# An antibody against FtsQ, one swap at a time

An aspartate on a target loop stands out at this site, ringed by heavy-chain residues of the starting antibody. The target is the cell division protein FtsQ from Bacteroidota, possibly just one domain of it.

Target sequence: MIAFIQHDKFWKAQVAQLDMNSRGEITILPQVTGQLVEFGSAVDFENKFRKLMIFYKEILPTRGWTRYKRINLEYDGQIIAE

Starting antibody Fv: VH: QVQLQESGPGLVAPSQSLSITCTVSGFSLTGNAVNWVRQPPGKGLEWLGMIRHNGKTSYNSALKSRLSISKDNSKSQVFLKMNSLHTDDTARYYCARANNDALDYWGQGTTVTVSS VL: DIVLTQSPASLSASVGETVTITCRASGNEPGFNAWYQQKQGKSPQLLVYYADALADGVPSRFSGSGSGTQYSLKINSLQPDDFGSYYCQHHLDNIFTFGGGTKLEIK

Computed backbone of the complex, before any changes:
């Protein structure tokens, strides 16, 4: 996962901080201020980054970069943004 | 193996309520959302609503006043209730699992006819 | 709420032809795209998600493309089994919307 971020120009620039708790649950602080990404486990991380890329590249430019405070990638088979 | 199966009443009178049960297997209701979709005879797909892992719901705004979705995680069952039925509510009703921001597995559907 | 406009509403084509179906979201409302195939009397089946990712078991002659509010499904070298209805999907903010459908018939 870390190597994937470091070799991707967009994610290398966008991921400001990455934390993992003792259960292997990952939280990402992106460069977008006031936003928190609840990533879940590293299982299937490429697919999670694909949906997050669509969100950042296709959705947020139109909807507003500060519109959502929490982005959850772990549950419901979909991106949950609040 | 992911499966969803709908069970409903078949025939219902106008102004009554519809209740359909979706029984799922091969995945947990605490992990994935389940959606309800209907299709009137000869027409397209209409999304009705969904229930999330934590029990929160979203509904089609045109139908929201008549819809209620609930679940029982321990029984692997999702419930659709629609009140104040019209003949226009005659359709095949499906439940489907959300995955990858799409609906990857569907039940076979159950036909509900609203007729006096 | 958004409206998804599919074009064309119906299409006649021969086996071996290539067809393209388009889908556009109303306003400037981007979202996550998917495509479904529905054969007569059967449940819908997922073909494409995230605009261009093929679902498991879907033949490579199907392809999706597009971004933002406009998406396309292309079917190369039509087979007899491909005739049926096709639906696009938009998803954002826990709301799913389907297009009106495209009926693909044998010419």
């Amino acid at each position: 996962m870390i190597a994937f971020i470091q070799h991707d120009k967009f994610w290398k620039a966008q991921v400001a901080q990455l934390d993992m708790n003792s259960r292997g649950e990952i939280t990402i602080l992106p460069q977008v201020t006031g936003q928190l990404v609840e990533f879940g486990s590293a299982v299937d991380f490429e697919n999670k980054f694909r949906k997050l890329m669509i969100f950042y590249k296709e959705i947020l430019p139109t909807r507003g970069w500060t519109r959502y405070k929490r982005i959850n990638l772990e549950y419901d088979g979909q991106i949950i943004a609040e | 193996q992911v499966q969803l199966q709908e069970s409903g009443p078949g025939l219902v009178a106008p102004s009554q309520s519809l209740s359909i049960t979706c029984t799922v297997s091969g995945f947990s209701l605490t992990g994935n959302a389940v959606n309800w979709v209907r299709q009137p005879p000869g027409k397209g797909l209409e999304w009705l609503g969904m229930i999330r892992h934590n029990g929160k719901t979203s509904y089609n705004s045109a139908l929201k006043s008549r819809l209620s979705i609930s679940k029982d995680n321990s029984k692997s069952q999702v419930f659709l209730k629609m009140n104040s039925l019209h003949t226009d509510d005659t359709a095949r009703y499906y439940c489907a699992r959300a995955n990858n921001d799409a609906l990857d597995y569907w039940g076979q559907g159950t036909t509900v006819t609203v007729s006096s | 709420d958004i409206v998804l406009t599919q074009s064309p509403a119906s299409l006649s084509a021969s086996v071996g032809e290539t067809v393209t179906i388009t889908c556009r979201a109303s306003g400037n409302e981007p979202g996550f795209n998917a495509w479904y195939q529905q054969k007569q009397g059967k449940s819908p089946q997922l073909l494409v998600y995230y605009a261009d990712a093929l679902a498991d078991g879907v033949p490579s002659r199907f392809s999706g493309s597009g971004s933002g509010t406009q998406y396309s499904l292309k079917i190369n070298s039509l087979q007899p089994d491909d005739f049926g209805s096709y639906y696009c999907q938009h998803h954002l903010d826990n709301i799913f919307t389907f297009g009106g459908g495209t009926k693909l018939e044998i010419k």

All structures and outcomes here come from a structural model, so they are plausible predictions that no experiment has checked. Numbering is sequential along each chain, and residues without a heavy-chain or light-chain label are the target's.

The aspartate is D76, and its loop continues through G77, Q78 and I79. The light chain covers a helical surface bearing K51, I54, F55, I59 and R63. Each variant is compared with the reference, the best design so far.

## CDR-L3 and the heavy-chain loops

Light-chain L92F is predicted to stabilize the complex. Leucine lies against I59 and R63, and the larger ring also reaches I79. That extra nonpolar contact may outweigh the salt bridges to R63 lost by light-chain E29 and D93. This variant becomes the reference.

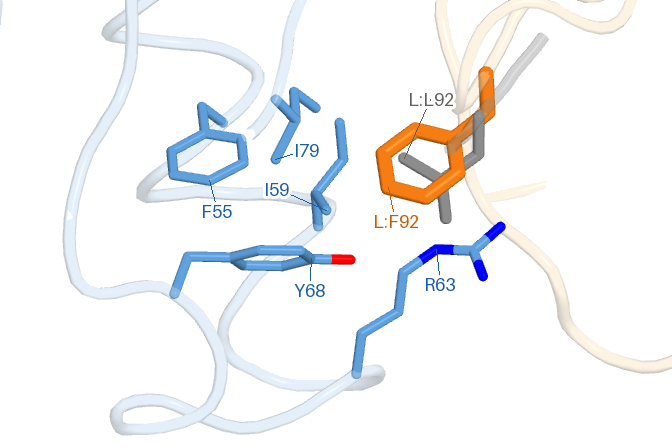
Light-chain L92F near I59, R63 and I79, with the old side chain gray, the new one orange and target residues blue. Dashes in these pictures mark polar contacts in a single prediction; some don't hold up in repeat predictions, and the text doesn't count them.

Heavy-chain N100D with D101G is strongly disfavored by the calculation. In the reference, heavy-chain N100 rests on N47 and D101 pairs with K51. The model cannot place the variant reliably. Losing that charge pair is one possible cause, but the two swaps cannot be separated.

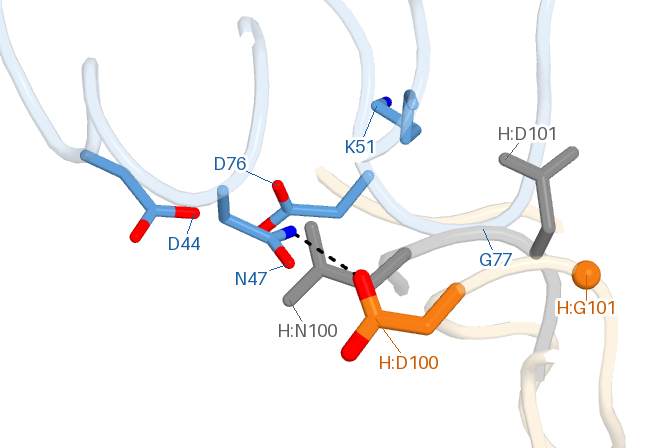
Heavy-chain N100D and D101G near N47, K51, D76 and G77.

Heavy-chain N32Y leaves predicted affinity about the same. Asparagine makes no consistent target contact, and tyrosine only grazes D76 and G77, apparently burying too little to matter. The reference stays.

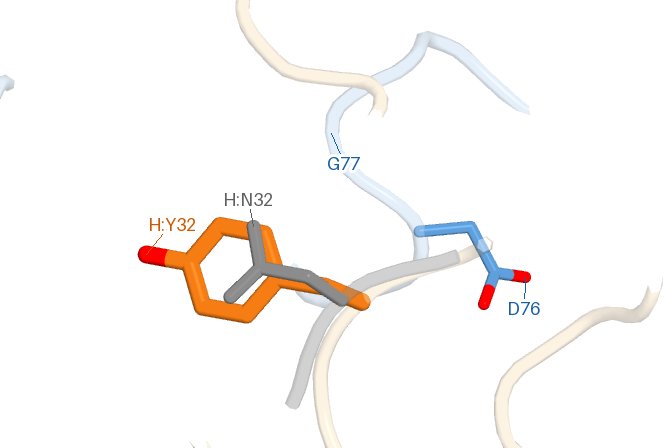
Heavy-chain N32Y beside D76 and G77.

With light-chain F92V, predicted affinity is much lower. Valine still meets I59 and R63 but loses I79. Leucine also missed I79, so this hardly explains the size of the drop. The short, branched side chain may fill the space poorly.

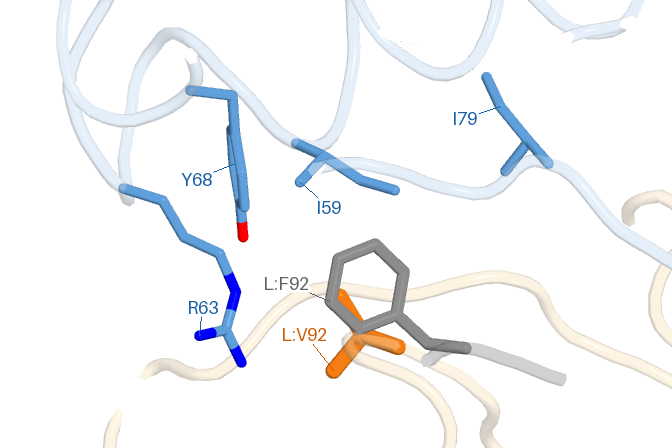
Light-chain F92V near I59, R63, Y68 and I79.

Heavy-chain D101E, combined with light-chain H91Y and F92L, is predicted to boost binding. Glutamate, one carbon longer than aspartate, keeps the K51 salt bridge while adding contact with Q78 and I79 and hydrogen bonds to the G77 and I79 backbone. Light-chain Y91 lies against Q78 and also bonds to the I79 backbone, where histidine only brushed G77. The restored leucine gives up its predecessor's I79 contact. A firmer grip on the loop plausibly explains the gain, and all three swaps enter the reference.

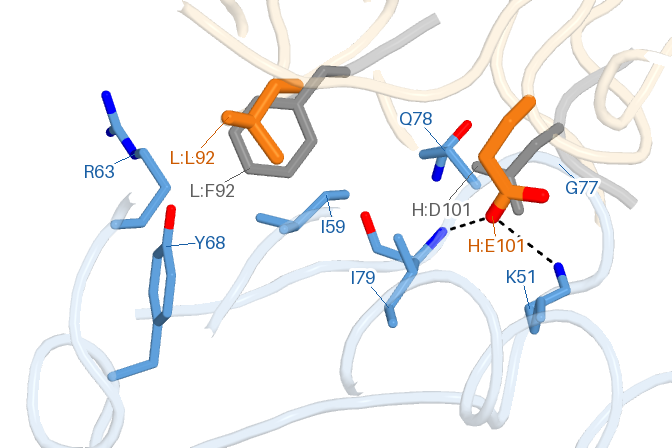
Heavy-chain D101E and light-chain F92L near K51, I59, R63, G77, Q78 and I79.

Heavy-chain G31R with light-chain D93S and N94G makes little difference to predicted binding. Light-chain S93 trades salt bridges to R63 and R67 and a hydrogen bond to Y68 for a bond to the A81 backbone, while position 94 stays peripheral. Heavy-chain R31 gains Y75 contact and a backbone bond with D76. Gains and losses may cancel, and none of the swaps is kept.

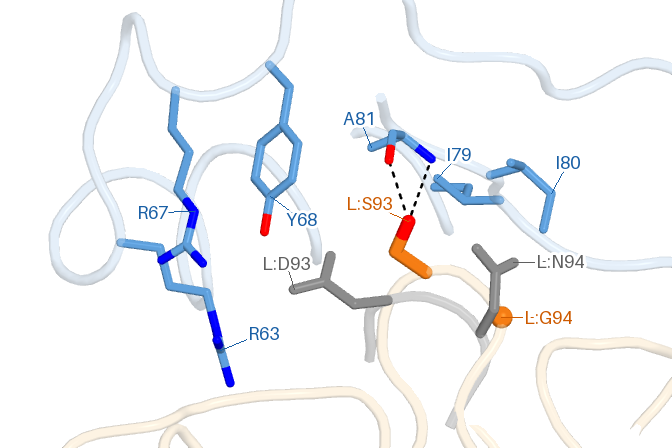
Light-chain D93S and N94G near R63, R67, Y68, I80 and A81.

## The helical face and its rim

The variant with heavy-chain T30S and light-chain Y50W is expected to be a stronger binder. Heavy-chain position 30 just skims Y75 either way. Tryptophan retains tyrosine's contacts with R50, K51 and I54 and extends to N47. A broad ring suits the long carbon stems of arginine and lysine, making it the likelier contributor, though it is not tested alone. Both swaps are carried forward.

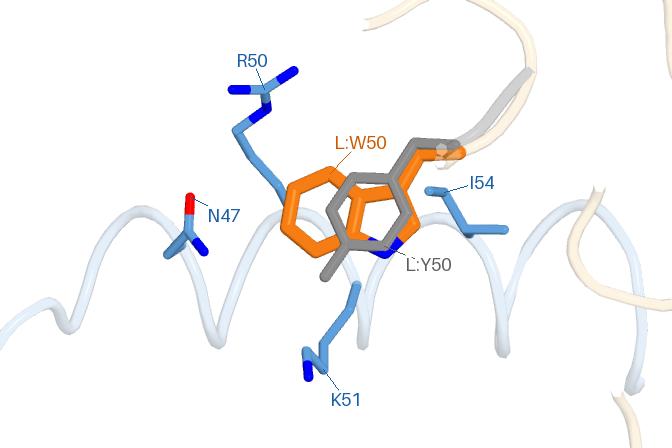
Light-chain Y50W against N47, R50, K51 and I54.

Light-chain W50Y with D93W is predicted to destabilize the complex severely. Tyrosine loses the N47 contact. Light-chain W93 lies against F55, Y68 and A81 but forfeits the R63 salt bridge and Y68 hydrogen bond. Some heavy-chain contacts with the D76 loop also disappear, suggesting that the added bulk shifts the fit.

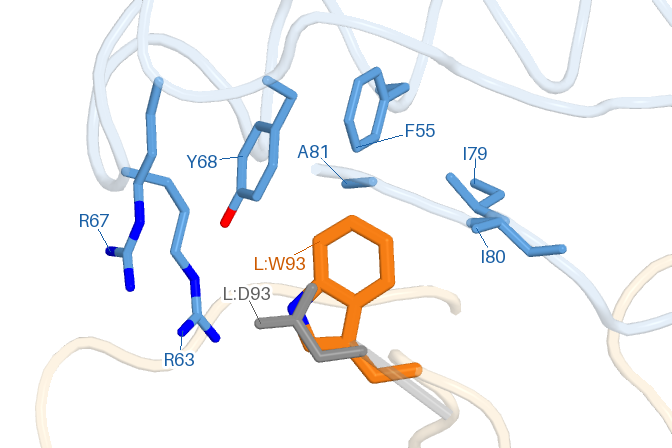
Light-chain D93W near F55, R63, Y68 and A81.

The calculation disfavors light-chain P30T with N94Y. Threonine replaces proline's packing on I59, T62 and R63 with mostly polar contacts, and tyrosine gains I80 contact and a bond to the A81 backbone. Meanwhile, light-chain D93 loses its R63 salt bridge and the heavy chain loses some packing. New hydrogen bonds may not repay these losses.

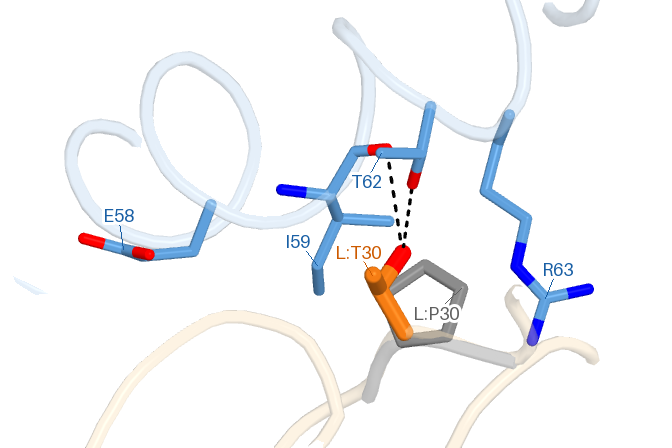
Light-chain P30T near E58, I59, T62 and R63.

Light-chain G31I is predicted to diminish binding. Both residues make only glancing contact with I59, so local contacts do not explain the result. Heavy-chain contacts around D76 rearrange, perhaps because replacing glycine alters the shape of CDR-L1.

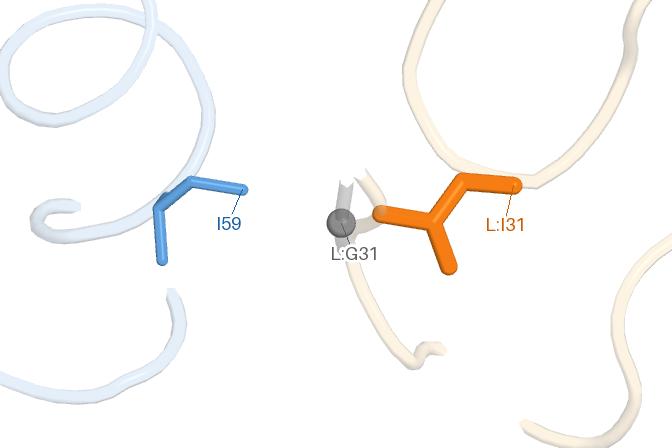
Light-chain G31I beside I59.

Heavy-chain G31V with light-chain F32E is expected to give a far weaker binder, and no dependable arrangement of the complex emerges. Heavy-chain G31 is marginal in the reference, whereas light-chain F32 nestles among K51, I54, F55, I59 and I79. Placing a charge in this largely nonpolar patch is the likelier problem.

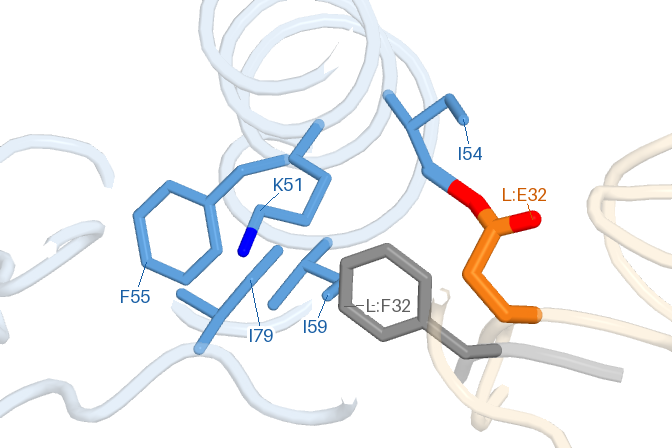
Light-chain F32E among K51, I54, F55, I59 and I79.

## CDR-H1, CDR-H3 and their light-chain neighbors

Heavy-chain N32Y and N99K with light-chain W50Y are neither favored nor disfavored. Heavy-chain Y32 now packs against D76 and hydrogen bonds to it, while position 99 remains marginal. Light-chain Y50 covers the same residues as tryptophan and bonds to N47, and light-chain D52 pairs with R50. Tyrosine is thus tolerated in this company, but the reference is unchanged.

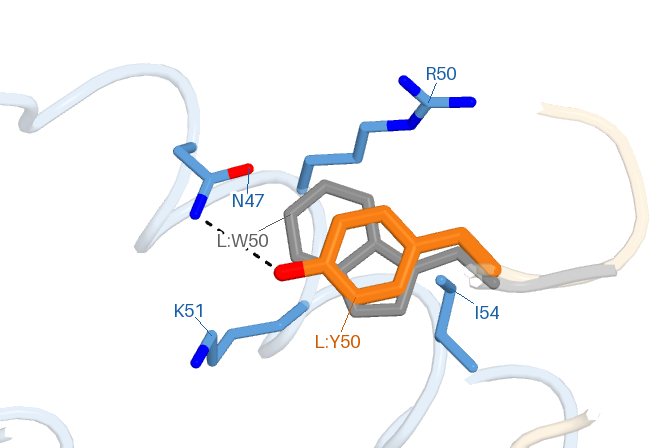
Light-chain W50Y against N47, R50, K51 and I54.

Predicted binding holds steady with heavy-chain S30G, which is not adopted. Glycine, like serine and threonine before it, scarcely reaches Y75, so this side chain seems to matter little.

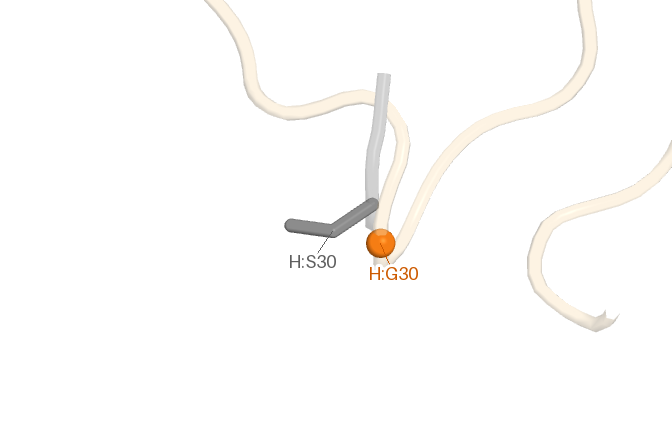
Heavy-chain S30G, with no target residue close enough to draw.

Heavy-chain E101S with light-chain W50D is predicted to diminish binding sharply. Serine loses glutamate's K51 salt bridge and its bonds to the loop backbone. Light-chain D50 forms salt bridges with R50 and K51 but covers less of the helix. These new charge pairs apparently cannot replace what the two larger side chains provide.

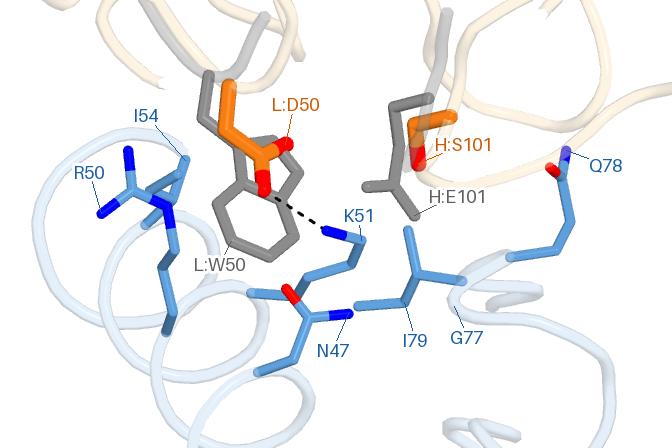
Light-chain W50D and heavy-chain E101S near R50, K51, I54, G77 and I79.

Heavy-chain E101Y alone is predicted to destabilize the complex greatly, leaving no well-defined binding arrangement. Glutamate links K51 to the loop, and a bulky, neutral ring probably cannot supply the same charge or fit. This single swap gives the clearest evidence for the position's importance.

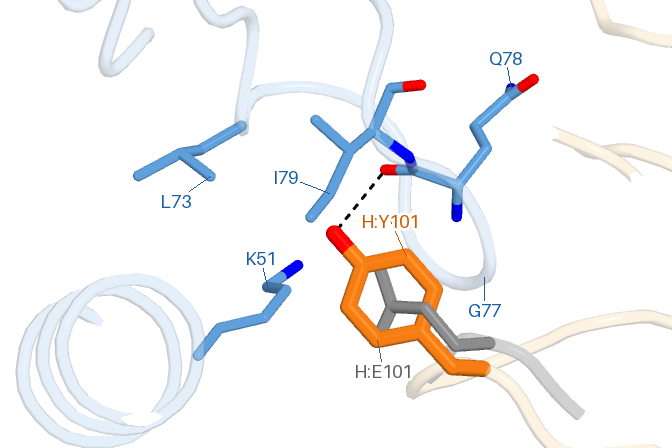
Heavy-chain E101Y near K51, G77, Q78 and I79.

Predicted affinity is lower with heavy-chain N100W and light-chain L92H. Tryptophan keeps the backbone bond with D76 but loses asparagine's bonds with N47 and G77. Histidine gives up I59 for hydrogen bonds to R63 and Y68, while light-chain D93 loses its R63 salt bridge. Either swap could be responsible.

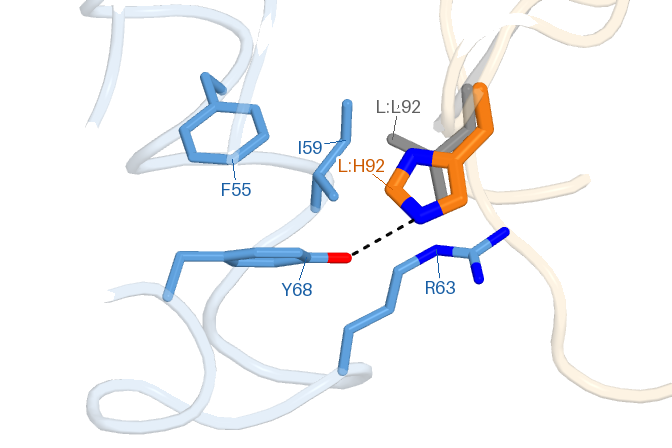
Light-chain L92H near F55, I59, R63 and Y68.

Heavy-chain A33N and E101L with light-chain Y91F are heavily disfavored, and the model finds no trustworthy placement. Heavy-chain A33 only grazes Q78 in the reference. Leucine removes the charge facing K51, and phenylalanine lacks the hydroxyl that presumably bonds to the I79 backbone. The blame cannot be assigned to one swap.

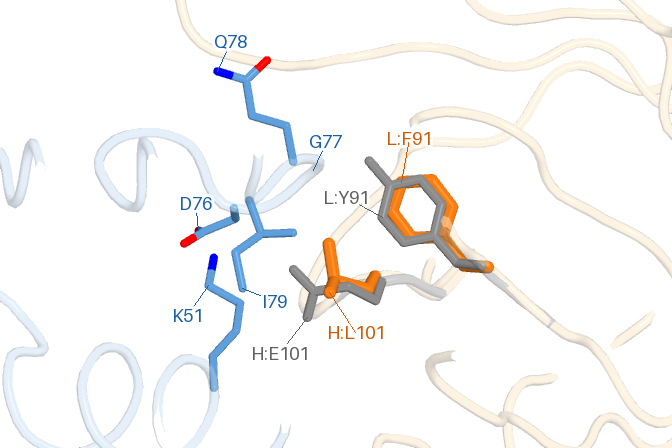
Heavy-chain E101L and light-chain Y91F near K51, G77, Q78 and I79.

## What this surface asks of a binder

The best design carries heavy-chain T30S and D101E and light-chain Y50W and H91Y. Its predicted binding is far stronger than the starting antibody's, and its interface is modelled with confidence.

Final sequences: VH: QVQLQESGPGLVAPSQSLSITCTVSGFSLSGNAVNWVRQPPGKGLEWLGMIRHNGKTSYNSALKSRLSISKDNSKSQVFLKMNSLHTDDTARYYCARANNEALDYWGQGTTVTVSS VL: DIVLTQSPASLSASVGETVTITCRASGNEPGFNAWYQQKQGKSPQLLVYWADALADGVPSRFSGSGSGTQYSLKINSLQPDDFGSYYCQHYLDNIFTFGGGTKLEIK

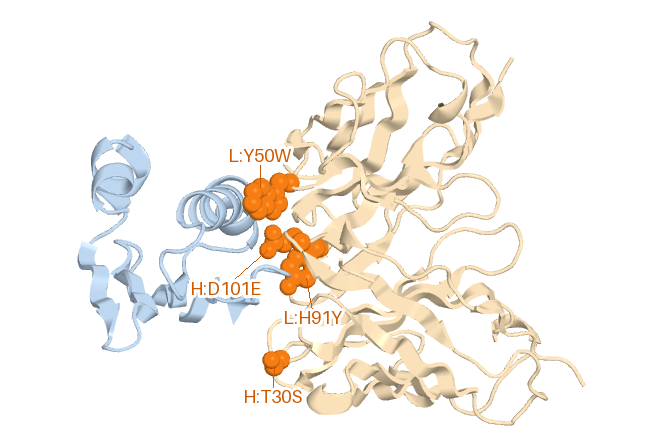
The final complex, with the target pale blue, the binder pale orange and side chains that differ from the start as orange spheres.

At the target loop, the predictions favor an acidic residue at heavy-chain 101, with glutamate reaching both K51 and the I79 backbone. Beside it, heavy-chain N100 bonds to N47 and the loop, and light-chain Y91 adds packing on Q78 and another backbone bond.

On the helical face, they favor aromatic cover: phenylalanine at light-chain 32 and tryptophan or tyrosine at light-chain 50. Near I59 and R63, they favor leucine or phenylalanine at light-chain 92, alongside light-chain P30 and G31. Light-chain D93 complements R63, though a variant with serine there holds level, and heavy-chain positions 30 and 32 appear tolerant.

The predictions argue against removing the charge at heavy-chain 101, against valine at light-chain 92 and against isoleucine at light-chain 31. Less certainly, since these swaps come in combinations, they also discourage acids in place of the light-chain aromatics at 32 and 50, and a bulky ring at light-chain 93.